# Nanobody swaps against a Prymnesiales ubiquitin-like domain-containing protein

Target sequence: MSGEDAAAPSDYLRVKRKRTTIFLYAELASDTVHDLRAKVNLITKVPTTDIRFFIDIAGEIALDEHKTLADQKIESDAILYMIYKKEGLEEWEEIDLDSKGAVEGEPQIG

Starting nanobody: QVQLVESGGGLVQAGGSLRLSCAASGSTLSDYATGWYRQAPGKQRELVAAIDNNGNLIYADSVKGRFTLSRDNAKNTVYLQMNSLKPEDTAVYYCNVDLSPDYWGQGTQVTVSS

A model of the two together, with the target as the first chain:
């Protein structure tokens, strides 16, 4: 049997939200942001319309919806920052990777 | 602060087994994604195995079926059971707690001789 297309190692992304990280397998040359949302939905049950990804921790550079991951230079082991739409609101979370369930009125880490 | 202590590395013949341990203090490992990376001389560090907050496991293709990652929450320790070792598994193995910024152990050398 010919092995012309011997399988390459699987690519994956580190999708970070608050204190959690999801390791997502991805086909970088063909997957888009829509595909990533679907994968997160399968794991978390969060609706795809409530999921947003950014390349940067400041939340300023969103993934291009119309490009594959590879076309926008996303490589294996890349970190993506993910936020959800707040439950019942048209408002999104802010990126906060060190959230420990802090509640309003408790001391904040500066 | 988070501190990670790796152990269990060593010299082993091809086909042999080793069990790596990563014990943590200053953090509860089950609250974070944790796992093992490795780096061979002249190569980039690569993921070997990881477990996320929900218990989902991921393995590098090169180790699937031979390596098993497990977590003992009572001991706050992550293990990597490495079976059917090959010379190409030779590397420094690092424990990682996937925070921002990431926390890494000092590494433990695994050498597989033929």
């Amino acid at each position: 049997m010919s092995g012309e297309d011997a399988a390459a190692p699987s690519d994956y992304l580190r999708v970070k939200r608050k204190r959690t990280t999801i390791f997502l397998y991805a086909e970088l040359a063909s997957d888009t942001v829509h595909d990533l949302r679907a994968k997160v939905n399968l794991i978390t049950k969060v609706p795809t319309t409530d999921i947003r990804f950014f390349i940067d921790i400041a939340g300023e550079i969103a993934l291009d919806e119309h490009k594959t991951l590879a076309d926008q230079k996303i490589e294996s082991d890349a970190i993506l920052y993910m936020i959800y739409k707040k439950e019942g609101l048209e408002e999104w979370e802010e990126i906060d990777l060190d959230s420990k369930g802090a509640v309003e009125g408790e001391p904040q880490i500066g | 602060q988070v501190q990670l202590v790796e152990s269990g590395g060593g010299l082993v013949q091809a086909g042999g087994s080793l069990r790596l341990s990563c014990a943590a203090s200053g953090s509860t490992l089950s609250d974070y994604a944790t796992g093992w990376y490795r780096q061979a001389p002249g190569k980039q560090r690569e993921l070997v195995a990881a477990i996320d907050n929900n218990g989902n496991l991921i393995y590098a293709d090169s180790v699937k079926g031979r390596f098993t990652l497990s977590r003992d929450n009572a001991k706050n320790t992550v293990y990597l059971q490495m079976n059917s070792l090959k010379p190409e598994d030779t590397a420094v193995y690092y424990c990682n707690v996937d925070l921002s910024p990431d926390y890494w152990g000092q590494g433990t050398q695994v050498t597989v001789s033929s």

All structures and binding effects described here are predicted by computation, and none is measured in the laboratory.

## CDR3 and CDR1

The first variant, D98Q in the binder's CDR3 (numbered sequentially along the chain), gives a predicted gain. The starting design has no reliably modelled binding position, whereas Q98 hydrogen-bonds to target R14 and K16 and rests against target T21 and F23. A longer, neutral amide plausibly suits this mix of basic and aromatic neighbours better than a carboxylate. This variant becomes the running best.

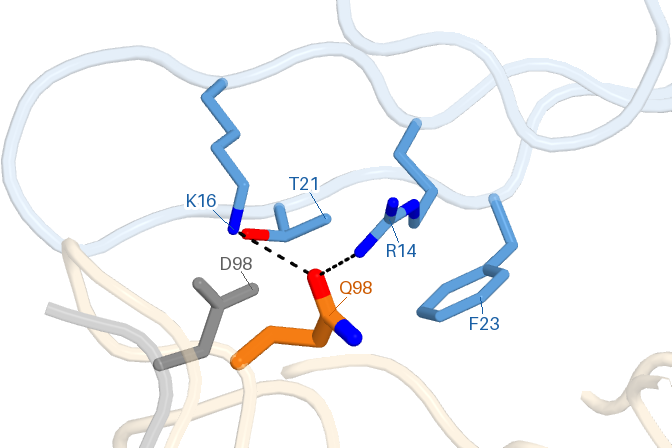
D98Q with target R14, K16, T21 and F23, showing the old side chain in gray, the new one in orange and target residues in blue. Throughout, dashed lines are the polar contacts of just the one model drawn; some don't hold up in repeat predictions, and the text doesn't count them.

In CDR1, D31W leaves predicted binding about the same. D31 only grazes target R19 at this stage, while the bulky tryptophan lies against target G105, E106 and P107 in an altered pose. The new contacts bring no net benefit, and D31 stays.

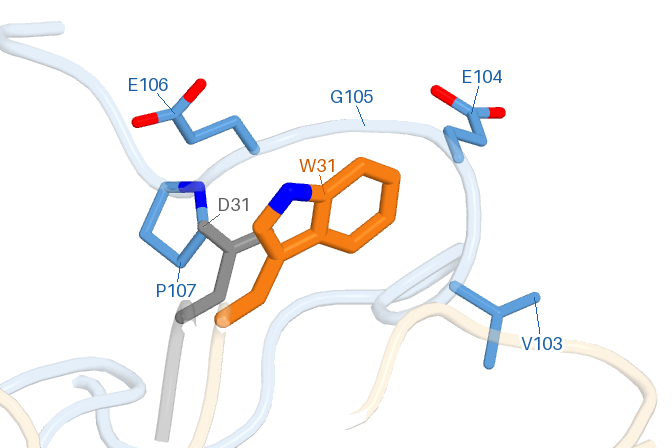
D31W with the target stretch from V103 to P107.

The CDR3 swap S100G is neutral in silico. The serine sits against target L97; with glycine, the binder moves and forms a backbone hydrogen bond to target K16 instead. These interactions may roughly offset each other, and the swap is not kept.

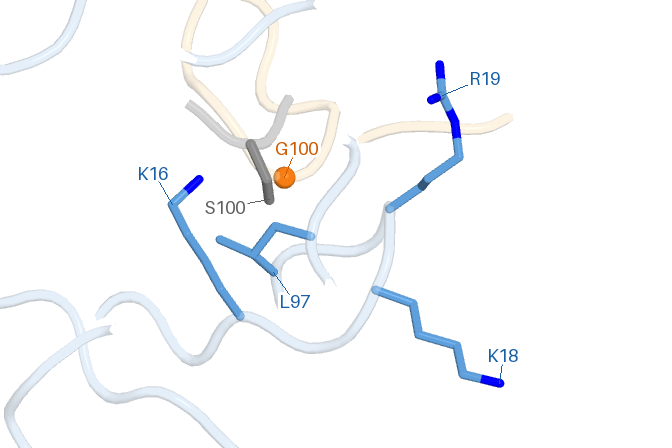
S100G with target K16, K18, R19 and L97, the old binder superimposed on the new pose.

Y32D in CDR1 makes no appreciable predicted difference. Aromatic packing against target R19 gives way to a salt bridge with it. As the binder resettles, its Q98 adds a backbone hydrogen bond to target T21 and its L99 meets R19. However, binder A33 leaves target F23, and binder R45 approaches the likewise positive target R14. The gains and costs appear to cancel, so Y32 remains.

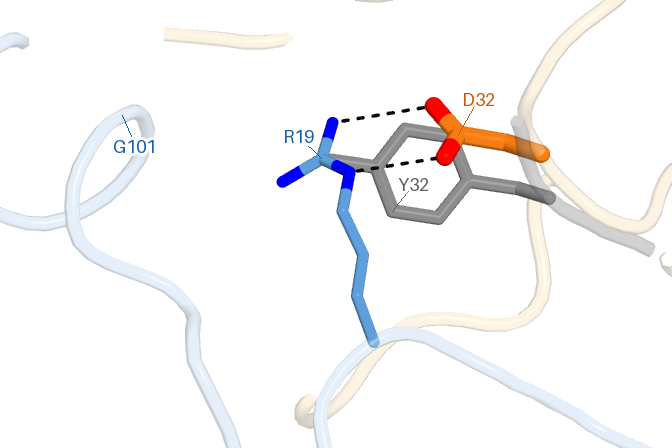
Y32D with target R19 and G101.

## CDR2 and the target's aromatic patch

With I58M in CDR2, the nanobody is predicted to bind more tightly. Both side chains lie against target Y12, F23 and Y25, so the contacts alone do not explain the gain. The pose adjusts, and flexible, unbranched methionine may follow these rings more closely than isoleucine can. The running best is now D98Q/I58M.

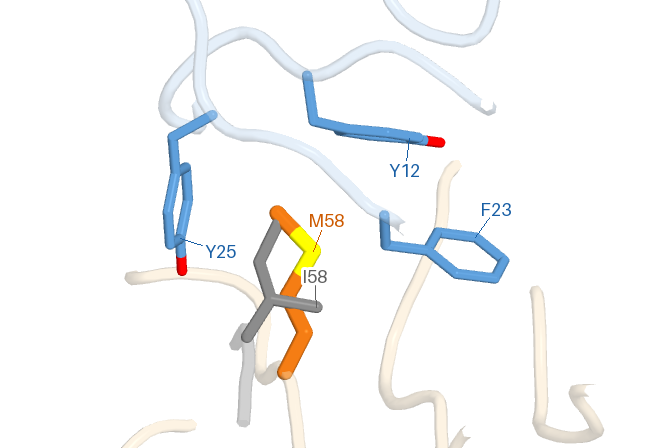
I58M with target Y12, F23 and Y25.

## CDR1 around target R19

Y32H underperforms the running best in silico and is dropped. The tyrosine lies against target R19, but the histidine hardly reaches it in the changed pose. The smaller ring probably gives up packing without supplying the salt bridge that aspartate offers here.

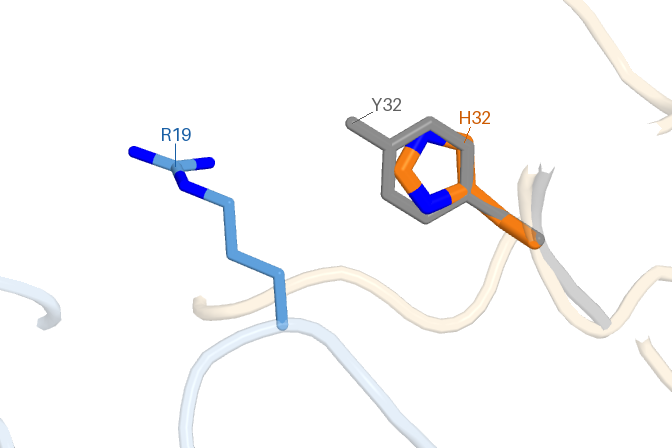
Y32H with target R19, the old binder overlaid on the new pose.

The double swap D31G/Y32F is predicted to destabilize the complex. In the current running best, binder D31 forms a salt bridge with target R19. Glycine all but loses that contact as the binder moves, while F32 still rests on the arginine. The missing charge pair is the likelier cause, although the swaps are not tested separately. Neither is retained.

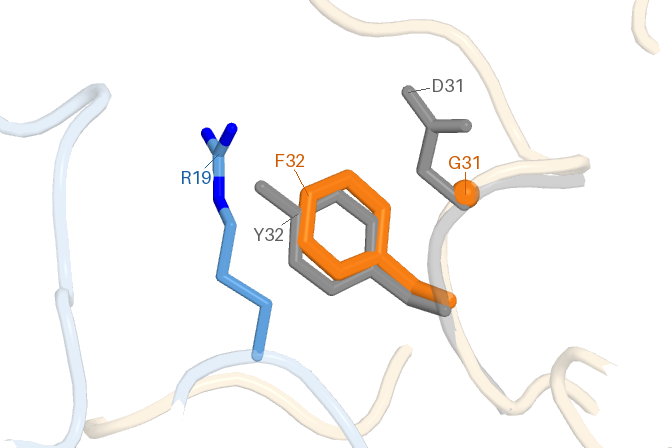
D31G/Y32F with target R19, the old binder placed on the new pose.

S27L, earlier in CDR1, yields neither a predicted gain nor a loss. The serine has no lasting contact with the target, and the leucine only brushes target G101 after some repositioning. The added hydrophobic bulk seems to find little to cover, and S27 stays.

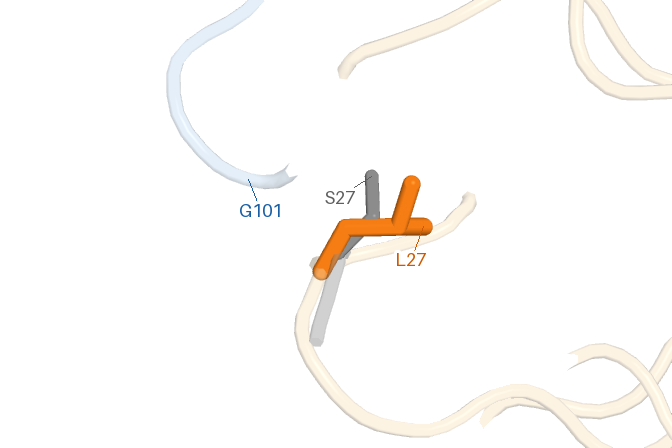
S27L with target G101, the old binder superimposed on the new pose.

## CDR3 and its neighbouring loops

Y103T, at the end of CDR3, is predicted to stabilize the complex. Neither residue consistently touches the target. The binder reorients, losing the packing of its A33 against target F23 and the backbone hydrogen bond from its Y59 to target Y25. These contacts do not account for the improvement. The running best becomes D98Q/I58M/Y103T.

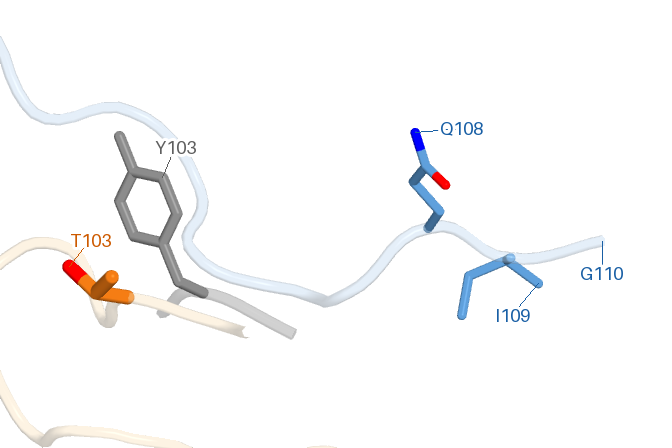
Y103T with target Q108, I109 and G110.

A50R/Q98S, spanning CDR2 and CDR3, produces a large predicted loss and is discarded. Beforehand, binder A50 and Q98 both lie against target F23, and Q98 also engages target R14, K16 and T21. Afterwards, the binder cannot be placed reliably. Arginine may crowd the space that alanine fills, and serine may be too short to replace glutamine's hydrogen bonds, but either swap or both could be responsible.

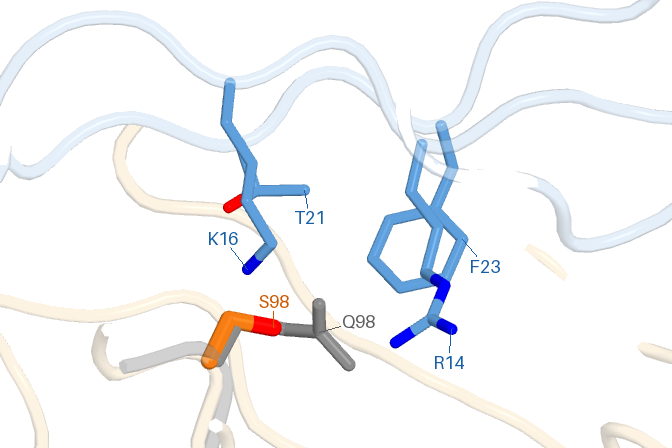
Q98S with target R14, K16, T21 and F23, the variant overlaid on the earlier design's pose.

The CDR1 variant D31I is predicted to bind far more weakly. Isoleucine cannot reproduce the aspartate's salt bridge to target R19, and no dependable binding arrangement emerges. This single swap suggests that the acid matters once the bridge has formed; the neutral D31W result comes from a design without that bridge. D31 is retained.

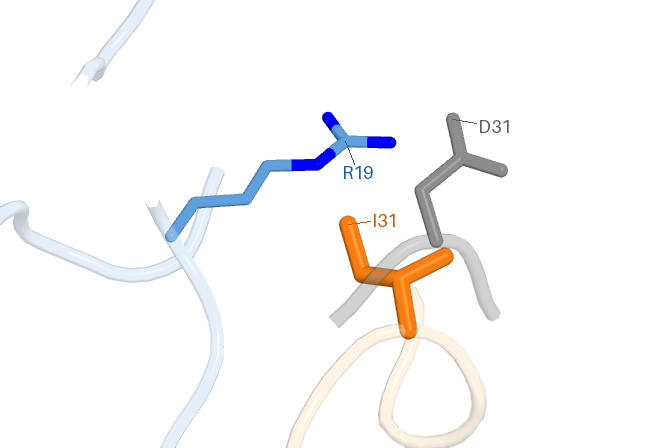
D31I with target R19.

L99A/D102E in CDR3 outperforms the running best in silico. Binder L99 makes a backbone hydrogen bond to target K16, which A99 only skims. Binder D102 forms salt bridges with target R14 and K16, while E102 keeps the one to R14. In the new pose, binder D31 gains a salt bridge to target K100. That pairing may outweigh the local losses, though neither swap can be credited alone. Both are carried forward.

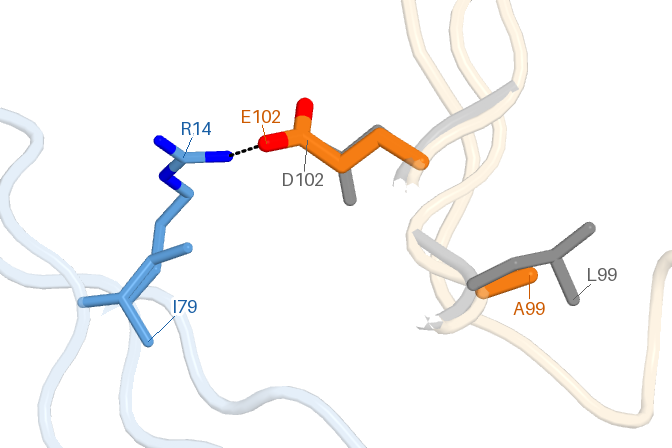
L99A/D102E with target R14 and I79, the old binder superimposed on the new pose.

## Polar side chains in CDR1 and CDR2

D31I/N54D brings a predicted loss and is set aside. Binder D31 pairs with target R19 and K100, whereas I31 makes only glancing contact with R19. Position 54 in CDR2 has no persistent target partner as either asparagine or aspartate. Given the result for D31I alone, the lost salt bridges are the probable cause.

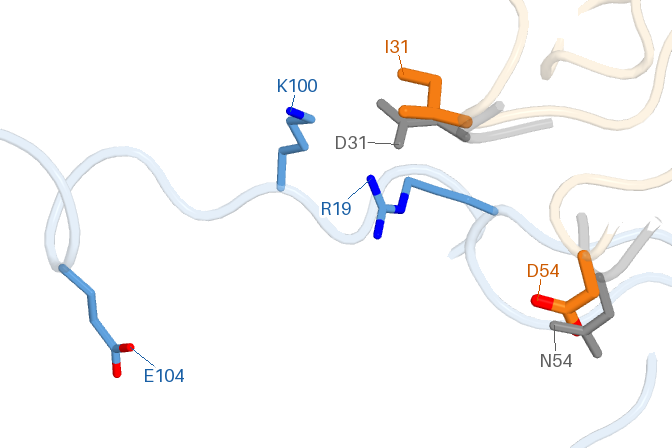
D31I/N54D with target R19, K100 and E104.

D52G in CDR2 is predicted to destabilize the complex, so D52 stays. Both residues have only marginal contact with target T21, which leaves the result unexplained. One possibility is that glycine's extra backbone freedom loosens the loop.

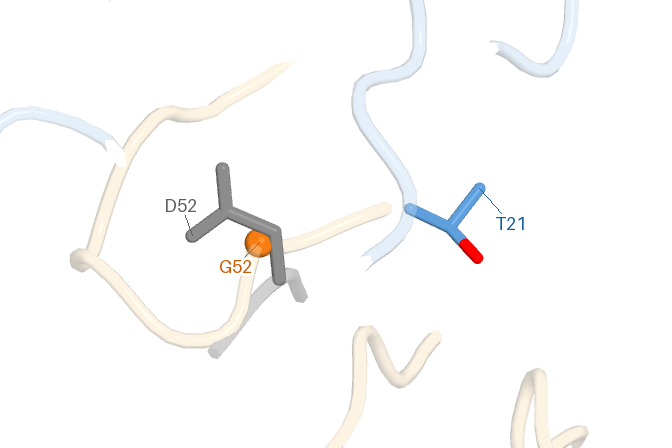
D52G with target T21.

## The CDR3 and CDR1 edges

The reversion T103Y leaves predicted binding essentially unchanged. Again, neither side chain holds a contact with the target. Threonine's earlier advantage therefore seems to depend on the surrounding sequence, which now includes A99 and E102. The running best keeps T103.

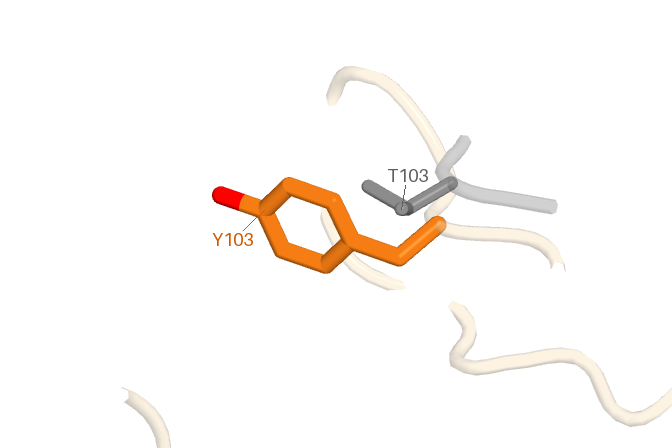
T103Y, with no target residue near enough to be drawn.

Y32H/S100D underperforms in silico. Binder H32 largely loses the tyrosine's packing against target R19, and binder D31 loses its salt bridge to target K100. Binder D100 still lies against target L97, as the serine does. The outcome matches that of Y32H alone, so the effect of S100D remains uncertain. Neither swap is adopted.

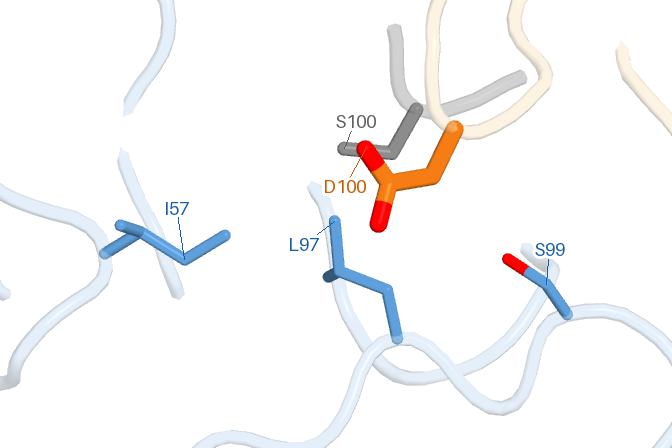
S100D with target I57, L97 and S99.

## The interface as a whole

The best design overall is I58M/D98Q/L99A/D102E/Y103T. It is predicted to bind far more tightly than the starting nanobody, with moderate confidence in the modelled interface.

Final sequence: QVQLVESGGGLVQAGGSLRLSCAASGSTLSDYATGWYRQAPGKQRELVAAIDNNGNLMYADSVKGRFTLSRDNAKNTVYLQMNSLKPEDTAVYYCNVQASPETWGQGTQVTVSS

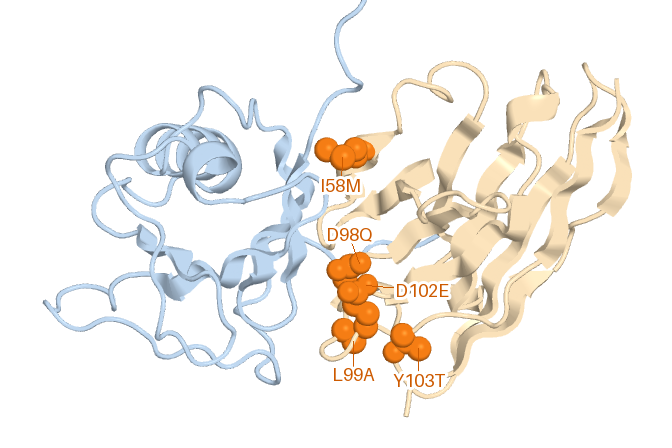
The final complex, with the target in pale blue, the binder in pale orange and side chains that differ from the start as orange spheres.

The predictions favor a binder that covers the target's aromatic strand surface, Y12, F23 and Y25, with nonpolar side chains: a flexible methionine at 58, supported by L47 and a small A50. Beside this patch, they favor a neutral glutamine at binder position 98, which hydrogen-bonds to target R14 and K16 while lying against T21 and F23.

The target's basic residues suit acidic partners, with binder D31 facing R19 and K100, and binder E102 facing R14. Binder position 32 appears to need real contact with R19, through tyrosine packing or, in an earlier design, an aspartate salt bridge. Framework residues Y37, D61 and K64 add modelled hydrogen bonds to target D77, S10 and Y25, respectively, although no variant tests them.

The predictions argue against removing the binder's acid at 31 once it is paired, against histidine at 32 or glycine at 52, and against combining arginine at 50 with serine at 98. Extra hydrophobic bulk at binder positions 27 and 31 brings no predicted gain.